# Side-chain swaps in a nanobody against UreE

The target was the urease accessory protein UreE from Burkholderiales: MQVITKNLKNIKLAKGLLLNARQVNLPYLERSKSRQGYTFEDGEQVLINLPRGGIMRGGDVLVDEAGKFYLVCAMPEQILRVTSNNQLSLMRAAYHLGNRHIPIELGLNYLHLETDPVLADMLKQLGVDVSTESMPFEPEHGAYGGGHKHGHDETFAEDYAVAQSVFDSRHPQHDHDHDHDHCHNHDHSH

The starting nanobody, numbered sequentially along its chain, was: QVQLQESGGGLVQAGGSLRLSCAVSGSTSILLADDWYRQAPGKQRELVASLTSNGSTDYADSVKGRFTITRDNAKNTVYLQMNSLKPEDTAVYYCHALFLNERGPNGADFYWGQGTQVTVSS

Predicted complex (target, then binder):
């Protein structure tokens, strides 16, 4: 069983080098796990053993111990889509979600988050529009890159102190503009 | 042929600092990543720090905040700055580099240095 030990992250490789790369298709919560087994459709298995605290993003290239490449695909999943004609309302929604340590994907005119009936009701009471959509989910990375912490299970004070100190580390604004299509998802209505 | 040469190891007291260097020569392909590994006696080799060619870093939890990996592209040299050293950091430290392999069945080739001893006395 091969072991995937490295994520090259945003390194651009020519498409020809990735033609035979096997696809690792995972939703967000699974992509936040640095250590897990993965089984391909043909029954072949690999062990993902990446440095802790990282998140696999759609389009990332993984490398195993033999030097083989794998392509991460963000599997479409059910998410809440939050929109508003009032920018301040959308900002308030993001603020309240952030205070609760809810992982959110920030868009120019929208927020995405995992489905949760309680959060959906809270958001509607704030006066924003909430709908359920099926799409890739790429929430903002945490201040230290430990974004897969279970915010409601982990030490809340510890996460808060980290977030306070590192506003500058949020410069990867291309998270707001990254292509939500995964590796072979070119056949849809975009 | 690609060769990796470590230097900068030695004996240091706890709380001290060392800077390891790894000079890379002989490459004819594109660098993808540099790593530092370490192996203490009787233990498995472990990843300490990683640096991709586009500047992304990763660190083992045990060294985070104390160690910093950097690269000088003009000198083809990768560094590991080790601060606040502890006796637990005593190990042989290995440089490791990943290069693109456009012609083989695998996408990348790995190369190892010979290792340099770091000893932290209490």
């Amino acid at each position: 069983m091969q072991v995937i030990t490295k994520n090259l992250k945003n390194i651009k490789l020519a498409k020809g080098l990735l033609l035979n790369a096997r696809q690792v298709n995972l939703p967000y919560l699974e992509r936040s796990k640095s250590r897990q087994g993965y089984t391909f459709e043909d029954g072949e298995q690999v062990l993902i053993n990446l440095p802790r605290g990282g998140i696999m993003r759609g389009g990332d290239v993984l490398v195993d111990e033999a030097g083989k490449f794998y392509l991460v695909c963000a599997m479409p999943e059910q998410i809440l889509r939050v929109t508003s004609n009032n920018q301040l309302s959308l900002m308030r929604a993001a603020y309240h979600l952030g205070n609760r340590h809810i992982p959110i994907e920030l868009g120019l005119n929208y927020l995405h988050l995992e489905t949760d009936p309680v959060l959906a009701d809270m958001l509607k009471q704030l006066g924003v529009d909430v709908s359920t959509e099926s799409m890739p989910f790429e929430p903002e990375h945490g201040a230290y890159g430990g974004g897969h912490k279970h915010g409601h299970d982990e030490t809340f004070a510890e996460d808060y102190a980290v977030a306070q100190s590192v506003f500058d580390s949020r410069h990867p604004q291309h998270d707001h503009d990254h292509d939500h299509d995964h590796c072979h998802n070119h056949d849809h209505s975009h | 042929q690609v060769q990796l040469q470590e230097s900068g190891g030695g004996l240091v007291q706890a709380g001290g600092s060392l800077r390891l260097s790894c000079a890379v020569s002989g490459s004819t392909s594109i660098l993808l990543a540099d790593d530092w590994y370490r192996q203490a006696p009787g233990k498995q080799r472990e990843l300490v720090a990683s640096l991709t060619s586009n500047g992304s870093t990763d660190y083992a939890d045990s060294v985070k905040g104390r160690f910093t990996i950097t690269r000088d592209n003009a000198k083809n040299t990768v560094y590991l700055q080790m601060n606040s050293l502890k006796p637990e950091d005593t190990a042989v430290y290995y440089c490791h580099a990943l290069f693109l392999n456009e012609r083989g069945p695998n996408g990348a080739d790995f190369y190892w240095g010979q290792g340099t001893q770091v000893t932290v006395s209490s």

All structures and binding changes here were predicted by a computational model, not measured.

## Trial 1: A108W

The A108W variant was predicted to lose much of its affinity. In the parent, the best design so far, A108 of CDR3 formed a backbone hydrogen bond with target G67 and rested against G67 and F69. With tryptophan, the model could not place the binder reliably. A backbone held so close to the target probably left no room for a large ring.

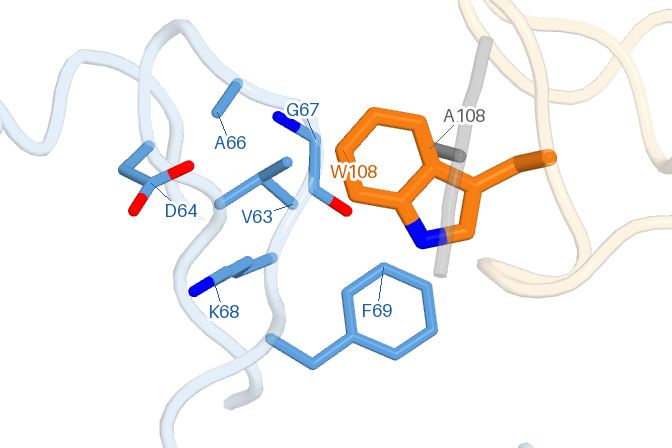
A108W laid onto the parent's pose near target G67 and F69, with the old side chain gray, the new one orange and target residues blue. Throughout, dashed lines are the polar contacts of just the one model drawn; only those that persist from model to model count as bonds in the text.

## Trial 2: A108I

After A108I, the binder was expected to bind far more loosely, and again no dependable pose emerged. Isoleucine is smaller than tryptophan but branches right beside the backbone. Even that seemed too much where alanine had met target G67 and F69, so the parent kept A108.

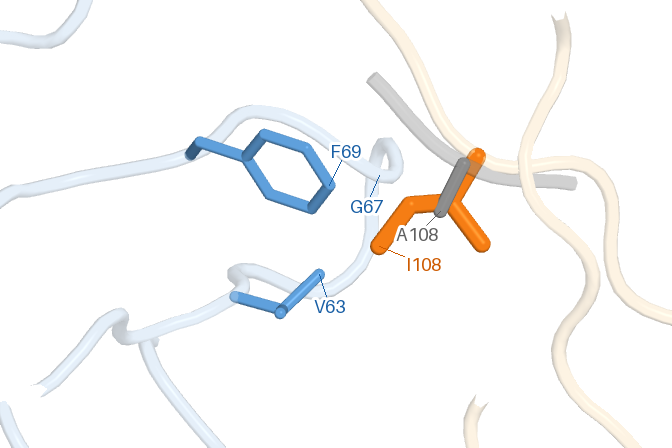
A108I laid onto the parent's pose beside target V63, G67 and F69.

## Trial 3: D58E

For D58E, predicted affinity stayed level with the parent's. In CDR2, both aspartate and the longer glutamate formed a salt bridge with target K9 and touched P51. The flexible lysine could presumably meet the charge at either reach. D58 was retained.

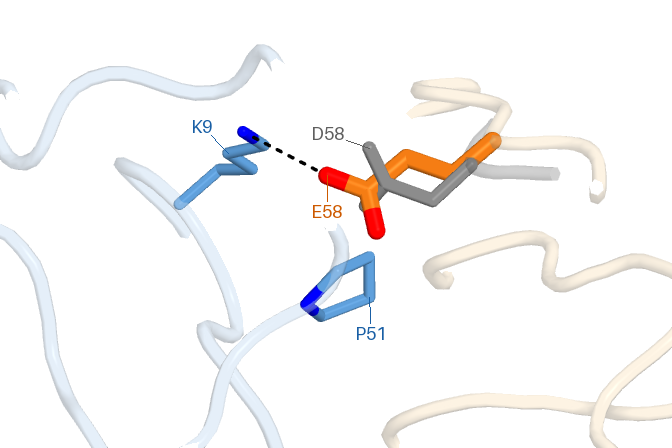
D58E with target K9 and P51.

## Trial 4: F110H

Taken on its own, F110H appeared to favor binding in the model. F110 of CDR3 had lain against target E65, A66 and G67. Histidine kept the E65 contact and added a hydrogen bond to the backbone of target D64. A polar ring probably suited this acidic turn better than a purely hydrophobic one. The variant became the parent.

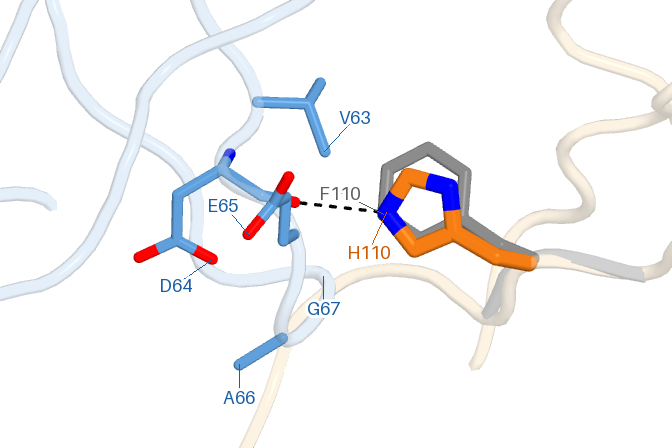
F110H beside target D64 through G67, with the old binder laid onto the new pose.

## Trial 5: N106L

The N106L variant suffered a large predicted loss of affinity and was dropped. N106 of CDR3 had hydrogen-bonded to the backbone of target A66 while touching A66, G67 and K68. Leucine is similar in size but lacks the side-chain amide for that bond, which may be why this variant found no convincing pose.

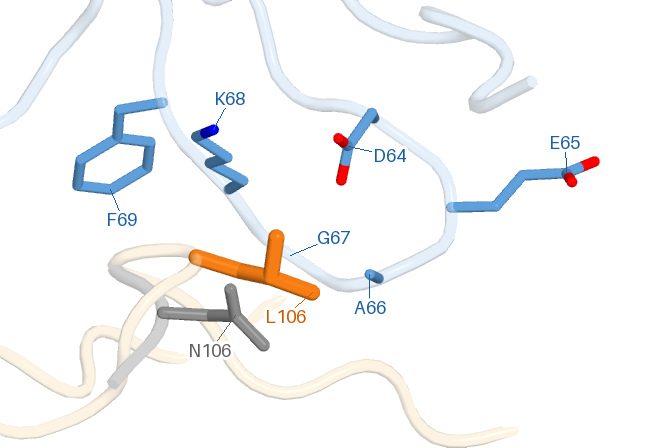
N106L laid onto the parent's pose near target A66, G67 and K68.

## Trial 6: N54D/S56A

After N54D/S56A, the binder was expected to bind about as before. In the parent's CDR2, N54 hydrogen-bonded to the backbone of target K9 and N10 and touched N10 and I11, whereas D54 kept only I11. S56 had grazed target K9 and N10, and alanine grazed just K9. Those hydrogen bonds therefore seemed dispensable. Neither swap was kept.

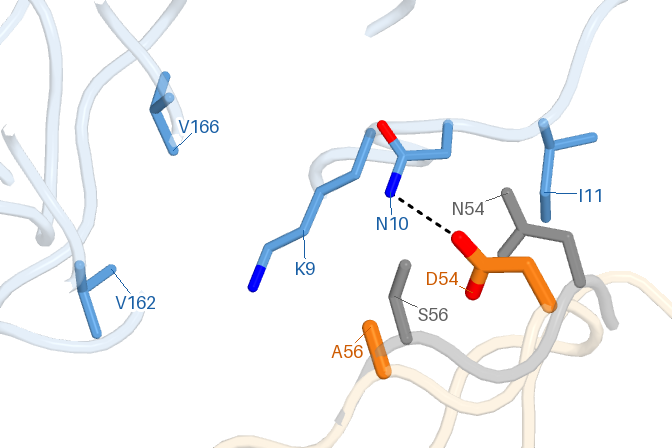
N54D/S56A near target K9, N10 and I11.

## Trial 7: S50R/A108G

For S50R/A108G, predicted affinity fell, and the binder adopted a different pose. S50 of CDR2 had hydrogen-bonded to target K6, while A108 had held target G67 and F69. Now the arginine only brushed target Q23, N25, C73, A74 and P76, and the glycine skimmed R57, G58 and E138.

A long, positive arginine could have repelled K6, and glycine could have loosened CDR3 while removing the methyl group beside F69. The trial could not separate these effects, and both swaps were discarded.

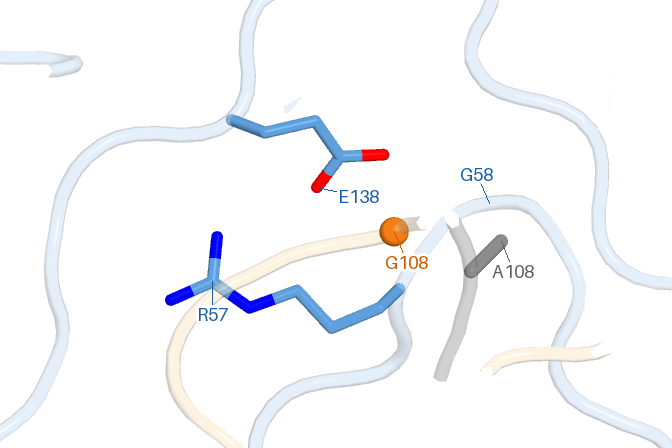
A108G near target R57, G58 and E138, with the old binder laid onto the new pose.

## Trial 8: G107Y

By itself, G107Y appeared to weaken predicted binding and was not kept. G107 of CDR3 had shared a backbone hydrogen bond with target G67. Tyrosine leaned against G67 and K68 without that bond. Binder N106 also let go of target A66 and G67, meeting L17 and N20 instead. The bulky ring seemed to have pushed the loop out of register.

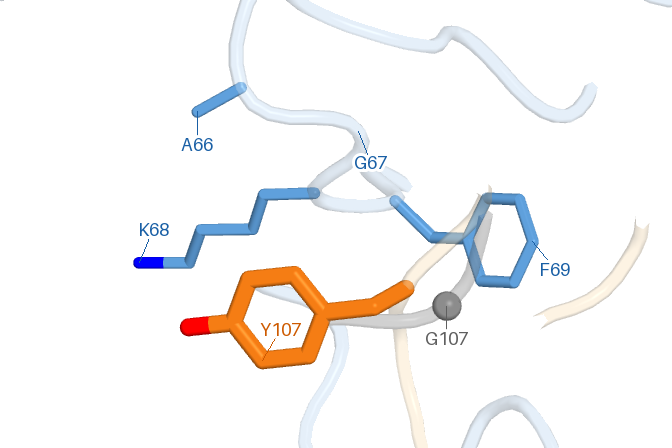
G107Y beside target A66, G67, K68 and F69.

## Trial 9: T52V/N106L

The T52V/N106L variant roughly kept its predicted affinity. In CDR2, valine sat against target L8 as threonine had. L106 lost the asparagine's hold on target A66 through K68 and only skimmed L17 and F69. Elsewhere, binder L98 gained contact with target K6, and binder N54 lost its backbone hydrogen bonds.

Since N106L alone had fared so badly, T52V appeared to compensate, perhaps because a methyl group suited L8 better than a hydroxyl. The N106 hydrogen bond was thus not essential in every background. The parent remained unchanged.

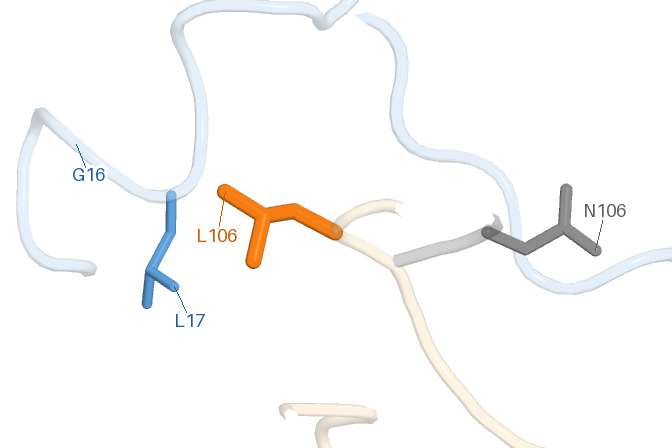
N106L near target G16 and L17, with the old binder laid onto the new pose.

## Trial 10: S56D

After S56D, modelled binding was much as before. Like serine, aspartate made only glancing contact with target K9 and N10. The added negative charge formed no salt bridge with the lysine, suggesting that this CDR2 position lay at the rim of the interface. S56 stayed.

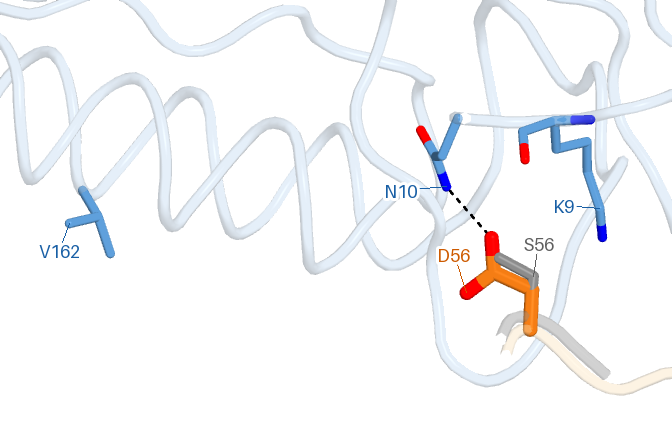
S56D with target K9, N10 and V162.

## Trial 11: L32W

For L32W, predicted affinity fell sharply, and the model settled on no trustworthy complex. L32 of CDR1 had nestled against target L8 and F69, linking hydrophobic side chains from separate strands. Tryptophan is also hydrophobic, but its broad, rigid ring probably could not fit the same space. The parent kept leucine.

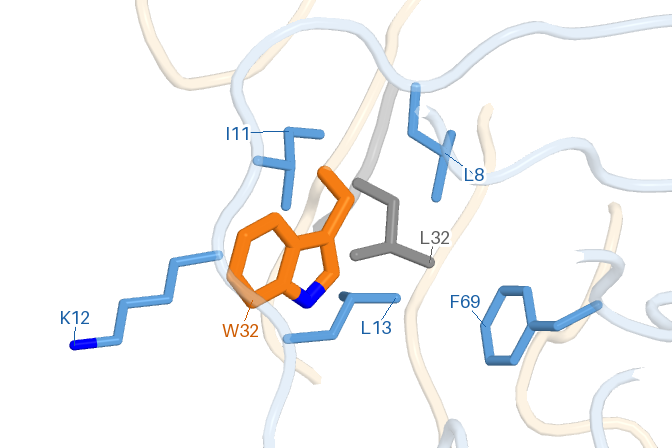
L32W near target L8, I11, L13 and F69.

## Trial 12: E102D

On its own, E102D appeared neutral for predicted binding and was left behind. E102 of CDR3 had rested against L17 in a target helix, which the shorter aspartate scarcely reached. In CDR2, N54 and D58 also lost their side-on contacts with target N10 and P51, respectively. None of these contacts seemed to carry much weight.

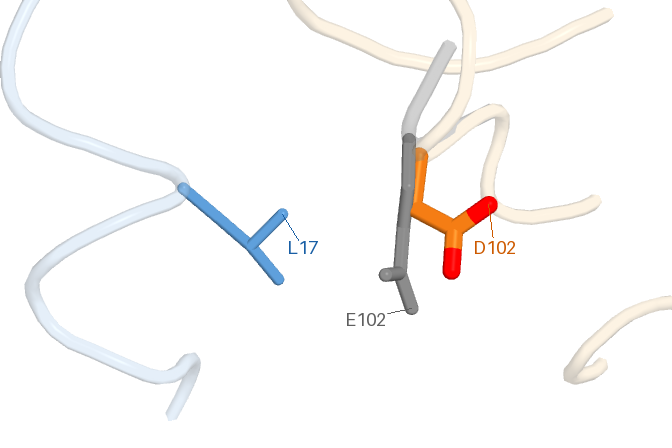
E102D beside target L17.

## Trial 13: S56P

The S56P variant held its predicted affinity without displacing the parent. Proline made fuller contact with target K9 than serine had, and binder L98 reached target L8, but binder N54 lost its hold on K9 and N10. Position 56 had now accepted alanine, aspartate and even rigid proline, as might be expected at an interface's edge.

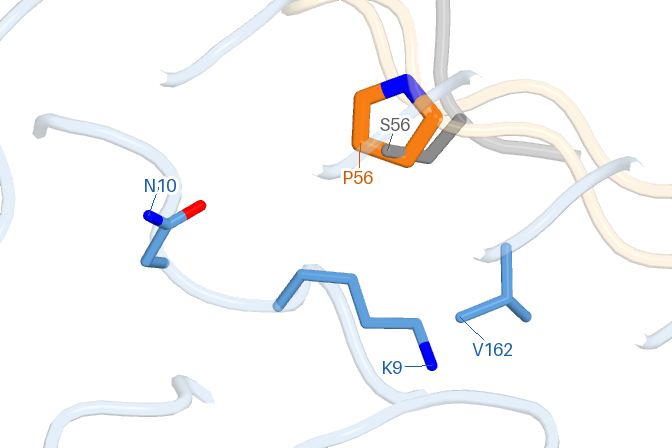
S56P with target K9, N10 and V162.

## Trial 14: G107D

After G107D, the binder was predicted to bind about as well as the parent, which stayed in place. Aspartate preserved the backbone hydrogen bond to target G67, touched K68 and F69, and hydrogen-bonded to the F69 backbone. Binder P105 gained a hydrogen bond to target K68 and binder L98 met L8, while CDR2 lost contacts with target K9, N10 and P51.

The contrast with tyrosine suggested that position 107 could take a side chain if the backbone pairing survived.

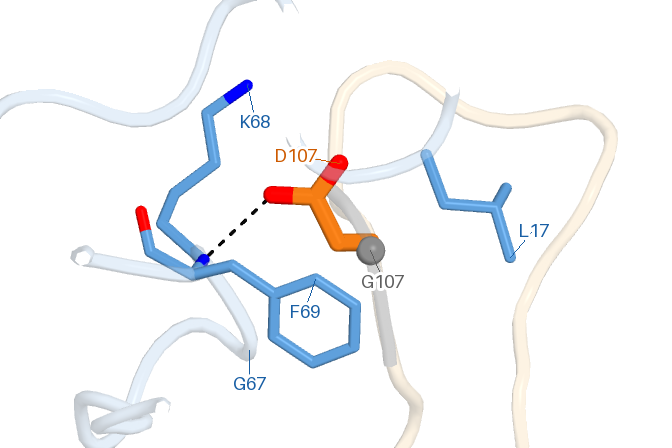
G107D near target G67, K68 and F69.

## Trial 15: T52N

For T52N, computed affinity stayed about level, and the swap was not adopted. Asparagine kept threonine's contact with target L8 and added hydrogen bonds to the backbone of N7 and L8. Binder L98 also reached L8, but binder N54 lost its bonds to target K9 and N10. CDR2 seemed to have traded one set of polar contacts for another.

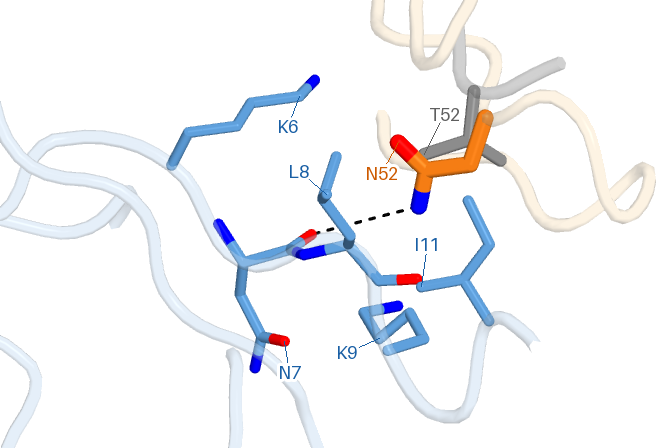
T52N along target K6, N7, L8 and K9.

## Trial 16: D35Q

Taken alone, D35Q appeared strongly unfavorable for predicted binding, leaving no reliable pose. D35, at the end of CDR1, had formed a salt bridge with target K6. Glutamine can hydrogen-bond but is longer and uncharged, so it probably left the lysine without a counter-charge inside the interface. D35 was retained.

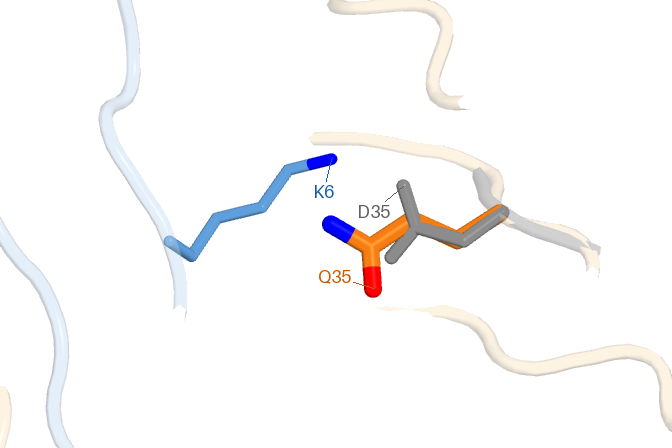
D35Q laid onto the parent's pose beside target K6.

## Trial 17: T52W/D58V

The T52W/D58V variant lost a great deal of predicted affinity and was set aside. Where threonine had touched only target L8, tryptophan spread across K6, L8 and I11 and hydrogen-bonded to the N7 backbone. Valine gave up the K9 salt bridge and P51 contact of D58. Binder L32 also came away from target L8 and F69, and binder N54 lost its bond to K9.

The tryptophan may have crowded out L32, the missing charge may have been costly, or both. Neither swap was tested alone.

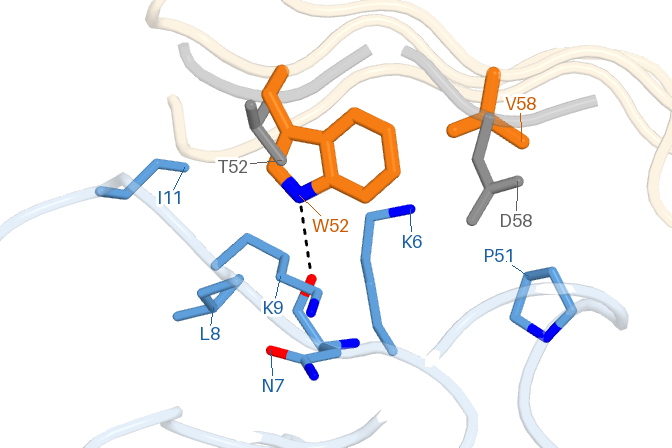
T52W/D58V near target K6, L8, K9, I11 and P51.

## Trial 18: I30R/T52V

After I30R/T52V, the binder was predicted to bind more tightly and became the parent. I30 of CDR1 had made no lasting target contact, whereas the long, polar arginine hydrogen-bonded to the backbone of target K12. V52 kept the contact with target L8. Binder D35 settled against target K6, binder L98 reached L8, and binder N54 exchanged its earlier contacts for a different hydrogen bond to target N10.

A new bond at the edge and a more hydrophobic neighbor for L8 were both plausible contributors, but the gain belonged to the pair.

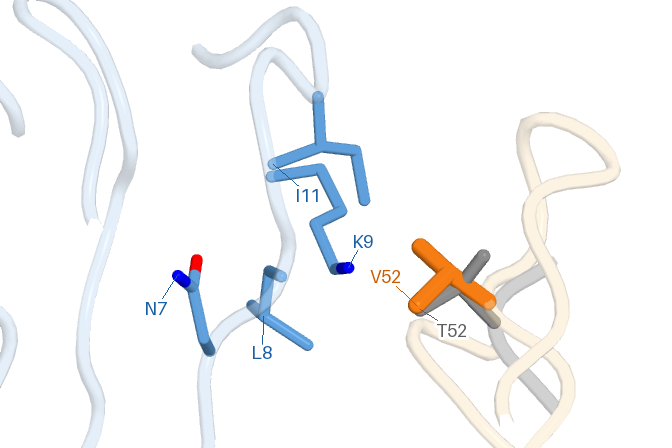
T52V beside target N7, L8, K9 and I11.

## The resulting design

The best design carried I30R/T52V/F110H. It had a confidently modelled interface and was predicted to bind far better than the starting nanobody.

Its sequence was: QVQLQESGGGLVQAGGSLRLSCAVSGSTSRLLADDWYRQAPGKQRELVASLVSNGSTDYADSVKGRFTITRDNAKNTVYLQMNSLKPEDTAVYYCHALFLNERGPNGADHYWGQGTQVTVSS

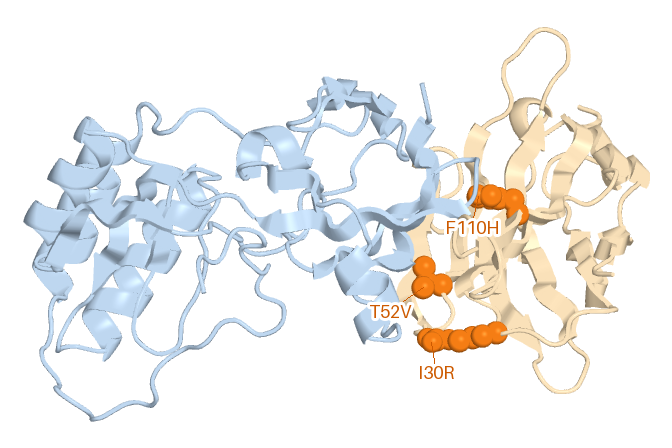
The whole final complex, with the target pale blue, the binder pale orange and side chains that differ from the start shown as orange spheres.

## What this target wants from a binder

The predictions favored charged and polar partners for the target's lysines. Target K6 was met by acidic binder D35 and small, polar S50, and target K9 by an acid at position 58, either aspartate or glutamate. The hydrophobic patch of target L8, V63 and F69 suited moderate aliphatic side chains: leucine at binder positions 32, 98 and 100, and valine at 52, though threonine and asparagine also served there.

Along target D64 through F69, the predictions favored a close-fitting CDR3, with asparagine at 106, glycine or aspartate at 107, alanine at 108 and histidine at 110. Arginine at binder position 30, tested only alongside V52, extended the interface to target K12. Binder positions 54, 56 and 102 tolerated the swaps tried.

The predictions argued against large rings at binder positions 32, 107 and 108, branching at 108, neutralizing D35, and N106L on its own. The pairs S50R/A108G and T52W/D58V were also disfavored. Extra contacts did not reliably improve modelled binding, especially when they came at the expense of existing ones.